Scientist: The target is RPABC2, a subunit shared by RNA polymerases I, II and III, here from a fungus: MESDSGISSNSSCEEYSEEEFVIVPETEPTKREADNRITSKYMTKYEKAYILGVRATQLSMNAPPMVEIGDLTDAYAIAEKELAEGKIPFILRRKLPDNTYEYWNIKEMIVPE

The starting minibinder is: GSEEDEEKLELEANTKFFKRLIKYAKENGDEPSEEEVEKAFAKDLKKYKKNKNFPKIYRKFLKIVFKRR

Predicted structure:
């Protein structure tokens, strides 16, 4: 039995999701109460992989790039450039062990090697 | 059109696939080889053969999640 795509277009936005993190579009209203955040500003490798994978997929499907691409045609390379310039239009929502959430703009975070 | 709906469904499927890969990596650490991962997700990989960008995206994804450590 193969896994089906039964999860809605809001797969990144399941409010009571069991997932440790999701991506929310930057245009969604989120609270930005950064003063009380306790997790590290370092993005994990899993968060990095997911952000780049999702964004590259969007770009491969003709999403408009947020950076100057010049002669770049590789969707993944474009996504890497967007991440490096802090232009990926996503918010990272982290679920904490006590079932509260933190919202991190990708621009605020340090991307791991 | 219907092509736009198909692209939206494909994006959702790819996104869920990345989530499954992350869950698999957290449960198994860096021990699985790229070949073992490809075997475990063979059905999912068949679904994306028509997307010529996906093989690069997938390999780069694996490098971050599994082989970089």
């Amino acid at each position: 039995m193969e896994s089906d795509s039964g999860i809605s277009s809001n797969s990144s936005c399941e409010e009571y999701s069991e997932e440790e993190f999701v991506i929310v579009p930057e245009t969604e209203p989120t609270k930005r109460e950064a003063d009380n955040r306790i997790t590290s500003k370092y993005m994990t490798k899993y968060e990095k992989a997911y952000i780049l994978g999702v964004r590259a997929t969007q770009l491969s499907m003709n999403a408009p790039p947020m950076v100057e691409i010049g002669d770049l045609t590789d969707a993944y390379a474009i996504a890497e450039k967007e991440l490096a310039e802090g232009k990926i239009p996503f918010i990272l929502r982290r679920k904490l062990p006590d079932n509260t959430y933190e919202y991190w703009n990708i621009k605020e975070m340090i991307v791991p090697e | 059109g219907s092509e736009e709906d198909e692209e939206k469904l494909e994006l959702e499927a790819n996104t869920k696939f990345f989530k499954r890969l992350i869950k698999y990596a957290k449960e198994n650490g860096d021990e699985p080889s790229e070949e073992e991962v490809e075997k475990a997700f063979a059905k999912d990989l068949k679904k994306y053969k028509k997307n010529k960008n996906f093989p690069k995206i997938y390999r780069k994804f694996l490098k971050i999640v599994f082989k970089r450590r």

Where do they meet?

Colleague: Mainly along the target helix from Lys45 to Met61, flanked by Glu19, Glu20, Phe21, Asp74 and Tyr76. The binder's first helix lays Leu11, Phe18 and Ile22 along it, and its third adds Ile57, Phe61 and Ile64. Every structure and outcome here is computed, with nothing measured in a lab.

Scientist: What happens with E12T, K19Y and I64F on the binder?

Colleague: That mutant is predicted to bind far worse. Binder Tyr19 trades a salt bridge with target Glu19 for packing and a hydrogen bond to Glu20's backbone. Binder Phe64 shifts from target Lys45 to Lys48, and neighboring Val65 loses its hold on target Lys45 and Tyr46, suggesting the ring displaces the helix end. Position 12 has no steady contact either way.

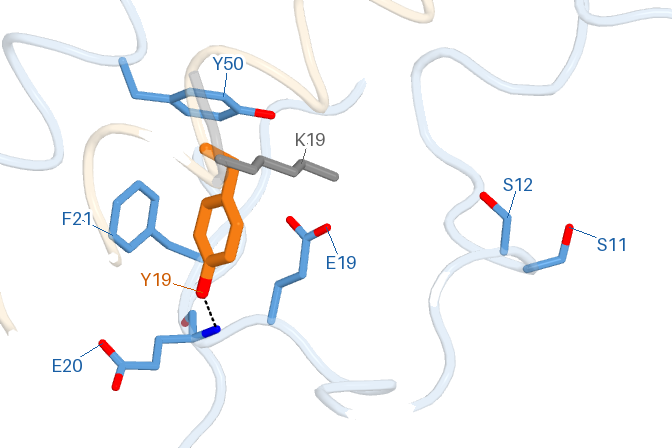
K19Y near target Glu19, Phe21 and Tyr50, with the old side chain gray, the new one orange and the target's residues blue. Here and below, any dashes link polar atoms that lie close in one sampled model; some don't hold up in repeat predictions, and the text doesn't count them.

Scientist: And E10Y, R20H and K60D?

Colleague: They are computed to be highly unfavorable, leaving no reliable pose. In the incumbent, our best design so far, Glu10 rests on target Met61, Lys60 on target Tyr76, and Arg20 has no steady partner. Aspartate at 60 might be repelled by target Asp74.

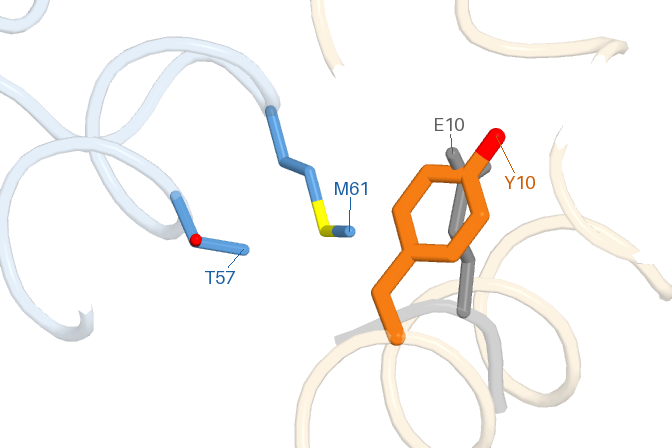
E10Y beside target Thr57 and Met61.

Scientist: How about A25L, D30N and I57L?

Colleague: This is expected to be a much weaker binder. Leu25 rests more fully on target Tyr46, while Asn30 loses a faint touch on target Lys45. Binder Leu57 keeps target Ala56 and Tyr76 but leaves Gly53, and binder Phe18 loses target Gly53 and Val54. Leucine's different branching may unsettle that shared patch.

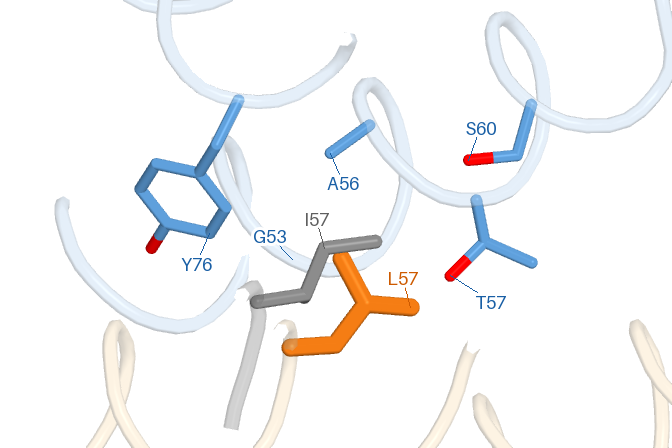
I57L among target Gly53, Ala56 and Tyr76.

Scientist: What do N14T, K26L and D44S do?

Colleague: They are predicted to weaken binding sharply, and the binder's placement becomes uncertain. The incumbent's Asn14 lies against target Thr57, and its Lys26 pairs with target Glu20 while leaning on Tyr46. Leucine cannot supply that charge, which may contribute. Binder Asp44 has no steady contact to lose.

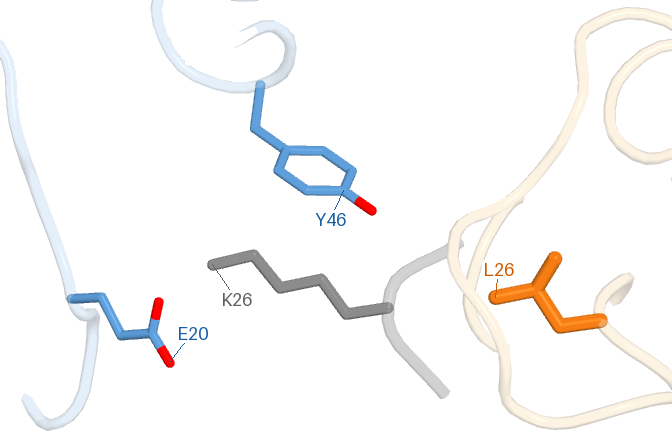
K26L near target Glu20 and Tyr46, overlaid on the incumbent's pose.

Scientist: Suppose we take N14K, F18Y and K47Y.

Colleague: The mutant underperforms badly in silico, with no trustworthy pose. Binder Phe18 normally covers target Tyr50, Gly53 and Val54, where an added hydroxyl might be buried without a partner. But Asn14, against target Thr57, changes too, as does Lys47 away from the interface, so the cause stays open.

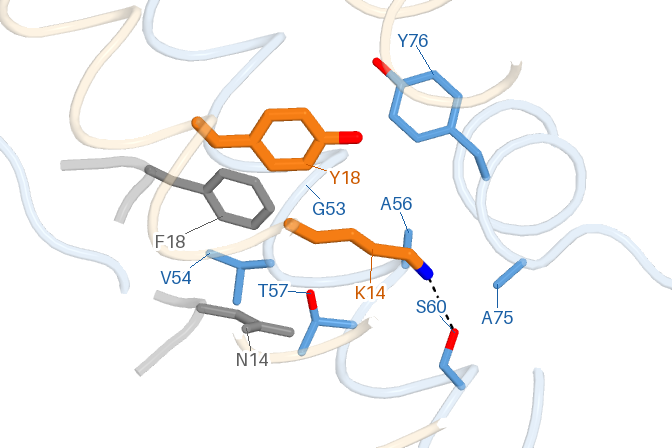
F18Y and N14K near target Gly53, Val54 and Thr57.

Scientist: And E12K, D44S and I57H?

Colleague: Binding is predicted to be far worse, and no convincing complex emerges. Of the three binder residues replaced, only Ile57 steadily touches the target, at Gly53, Ala56 and Tyr76. A polar ring plausibly fits that nonpolar surface poorly.

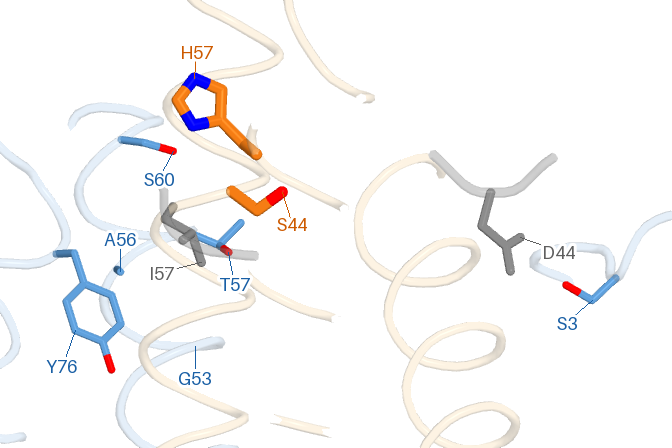
I57H and D44S, overlaid on the incumbent's pose, with target Gly53, Ala56 and Tyr76.

Scientist: What about E7K, K19M and K56R?

Colleague: This mutant is predicted to bind better and becomes the incumbent. Where Glu7 only grazed target Met61, Lys7 packs against it and hydrogen-bonds to its backbone. Binder Met19 gives up its predecessor's salt bridge but spreads over target Glu19, Phe21 and Tyr50, and binder Lys23 takes over pairing with Glu19. Binder Arg56 adds a salt bridge to target Asp74, and Thr15 reaches target Val54. The substitutions come together, so none earns the credit alone.

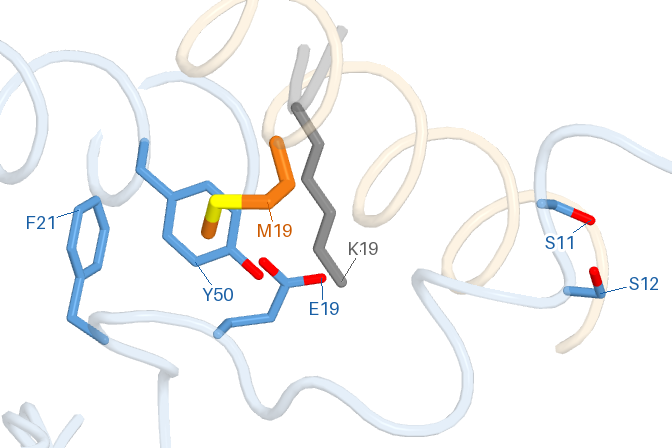
K19M beside target Glu19, Phe21 and Tyr50.

Scientist: From there, how do M19W, K60M and F61M fare?

Colleague: They are computed to be strongly unfavorable. Binder Trp19 keeps methionine's partners and adds a hydrogen bond to target Tyr50, but the binder's Lys23 salt bridge and Thr15's contact with target Val54 disappear, perhaps through crowding. Binder Met60 still meets target Tyr76, and binder Met61 still meets target Ala49, though without a broad, rigid ring.

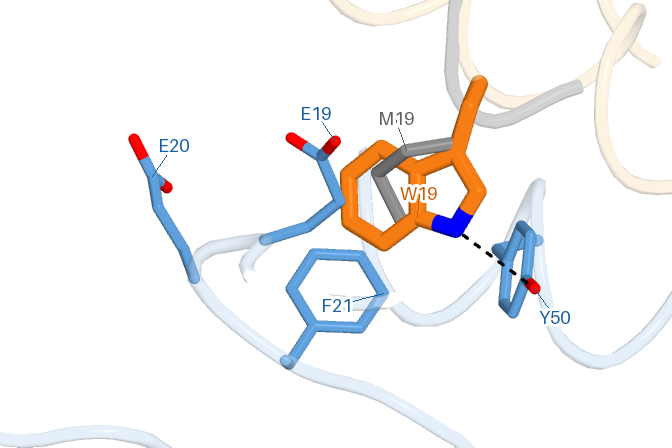
M19W near target Glu19, Phe21 and Tyr50.

Scientist: And I57A, K60Q and F61H?

Colleague: A much weaker binder is expected. Binder Ala57 touches target Tyr76 instead of Ala56, Gln60 stays on Tyr76, and Phe18 loses target Val54. Binder His61 gains hydrogen bonds to target Tyr76 and Ala49's backbone, but these apparently cannot make up for lost hydrophobic bulk.

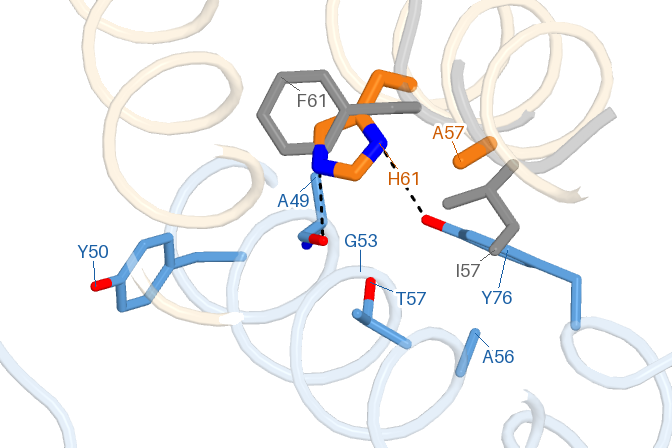
F61H and I57A near target Ala49, Ala56 and Tyr76.

Scientist: What comes of L11I, I57Q and I64A?

Colleague: In silico, that underperforms by a wide margin. Binder Ile11 keeps target Gln58 but loses Thr57, and binder Ala64 only brushes the target Lys45 and Ala49 that isoleucine covered. Binder Gln57 stays on target Ala56 and adds a hydrogen bond to Ser60, yet Phe18 again leaves target Val54. Thinner packing is the likely cost.

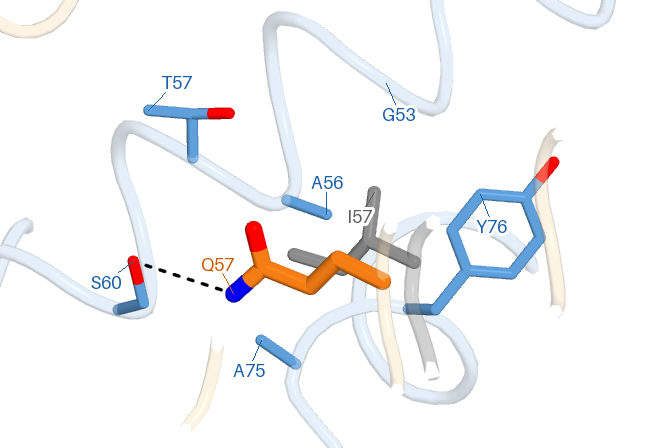
I57Q beside target Ala56 and Ser60.

Scientist: Take M19W with I57L and F61I.

Colleague: These are predicted to weaken binding greatly. Binder Trp19 and Ile61 keep their partners, and Leu57 adds target Tyr76. However, binder Lys23 loses target Glu19, as it did with the earlier tryptophan, and Phe18 loses target Val54, as with the earlier leucine. A substitution can seemingly keep its own contacts while disturbing its neighbors'.

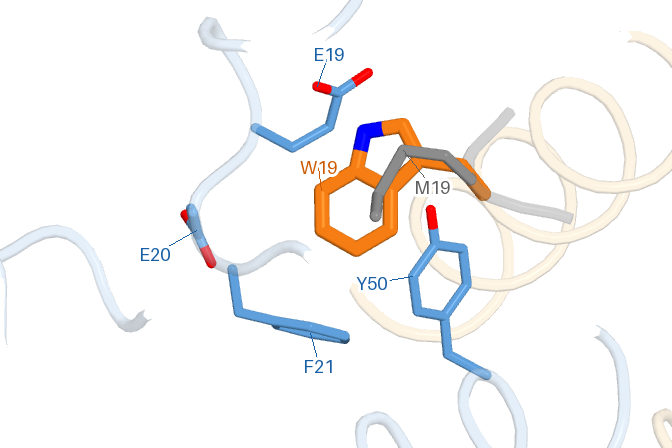
M19W with target Glu19, Glu20, Phe21 and Tyr50.

Scientist: How about T15K, F18M and A25G?

Colleague: The mutant is predicted to bind worse. Binder Lys15 retains target Tyr50 and Val54, and Met18 retains all the ring's partners. Binder Gly25 stops grazing target Tyr46, and Asp30 loses a salt bridge to target Lys45. Methionine may fill the patch less well, or glycine may loosen the helix.

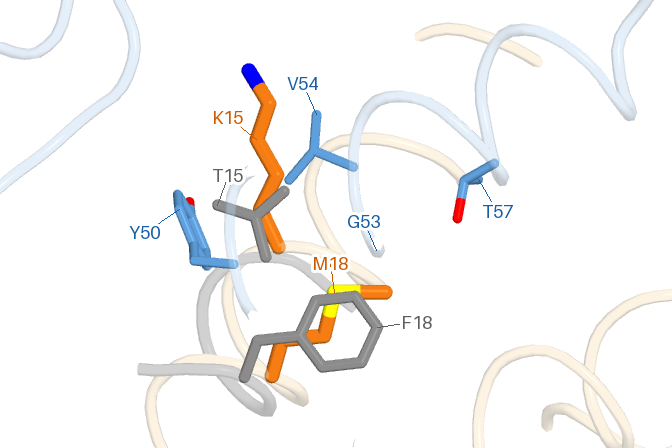
F18M and T15K against target Tyr50, Gly53 and Val54.

Scientist: And R56Q, I57T and F61M?

Colleague: That combination is computed to be unfavorable. Binder Gln56 loses the salt bridge and scarcely reaches target Asp74. Binder Thr57 moves from target Ala56 to Tyr76, and binder Met61 stays on target Ala49. Smaller side chains at 57 and 61 may leave gaps.

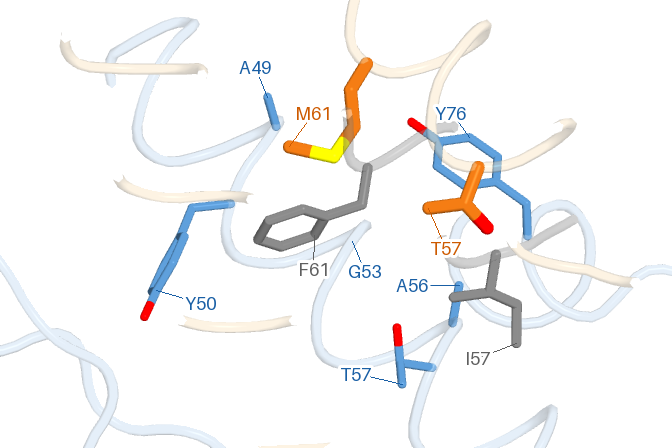
I57T and F61M near target Ala49, Ala56 and Tyr76.

Scientist: What do N51D, R56K and K67M give?

Colleague: Predicted binding is about the same, so the incumbent stays. Binder Asp51 loses faint contact with target Ser60 and Met61, Met67 leaves target Lys45, and Lys56 drops the salt bridge with target Asp74. That bridge therefore looks dispensable, which points toward positions 57 and 61 in the previous mutant.

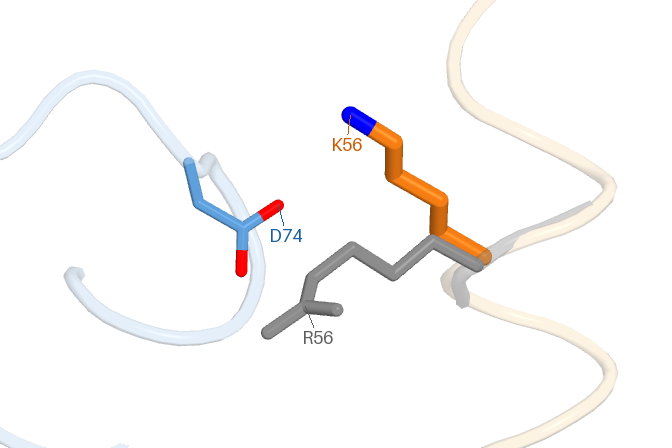
R56K beside target Asp74.

Scientist: And A25Q, K60R and F61W?

Colleague: This is expected to be a far weaker binder, with no dependable pose. All three substitutions add bulk, where the incumbent's Ala25 skims target Tyr46, Lys60 meets target Tyr76 and Phe61 covers target Ala49. Crowding is possible, but there are no contacts to confirm it.

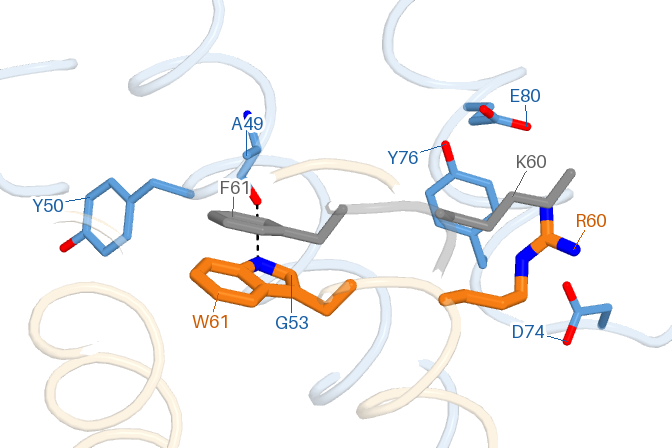
F61W and K60R near target Ala49, Asp74 and Tyr76.

Scientist: What about T15K, N53A and K60M?

Colleague: This mutant outperforms the incumbent in silico and replaces it. Binder Lys15 keeps target Tyr50 and Val54, and Met60 keeps target Tyr76, both offering long nonpolar stretches to aromatic rings. Binder Ala53 largely withdraws from target Ser60, while Asn51 gains a hydrogen bond to that serine and Asn14 gains one to target Thr57. T15K and K60M each appeared in a losing mutant, so their companions there may have been the trouble.

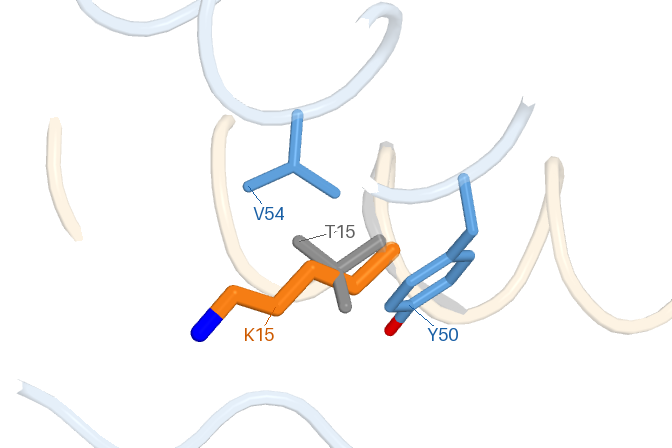
T15K beside target Tyr50 and Val54.

Scientist: Which design is best overall?

Colleague: That one, carrying E7K, T15K, K19M, N53A, K56R and K60M. It is predicted to bind better than the start, with a confidently modelled interface: GSEEDEKKLELEANKKFFMRLIKYAKENGDEPSEEEVEKAFAKDLKKYKKNKAFPRIYRMFLKIVFKRR

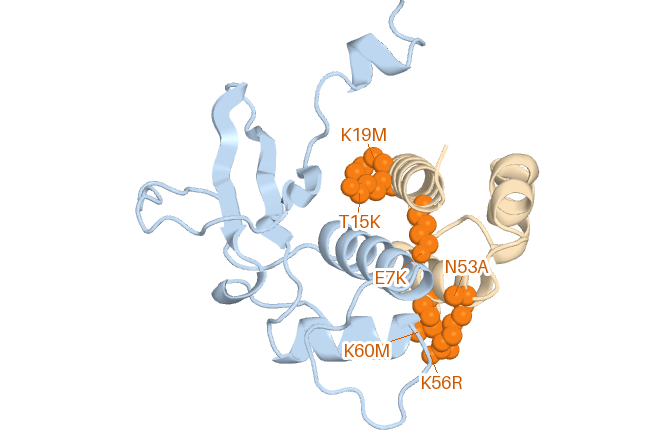
The final complex, target pale blue and binder pale orange, with side chains that differ from the start as orange spheres.

Scientist: So what does this target want?

Colleague: The predictions favor closely fitted hydrophobic side chains over the target's small Ala49, Gly53 and Ala56: binder Phe18, Ile57, Phe61 and Ile64, supported by Leu11 and Ile22. Every mutant altering 18, 57, 61 or 64 is predicted to bind worse, though always with other substitutions present.

Around that core, they favor long, flexible binder residues: methionine at 19 against target Phe21 and Tyr50, lysine at 15 over Tyr50 and Val54, and methionine at 60 on Tyr76. At the rim, the best model has binder Lys23 and Lys26 facing target Glu19 and Glu20, Lys7 reaching target Met61's backbone, and Asn14 and Asn51 hydrogen-bonding to target Thr57 and Ser60. Lysine or arginine seems acceptable at binder position 56. The predictions argue against bulky rings at binder position 19, resizing the core residues, and trading their hydrophobic packing for hydrogen bonds.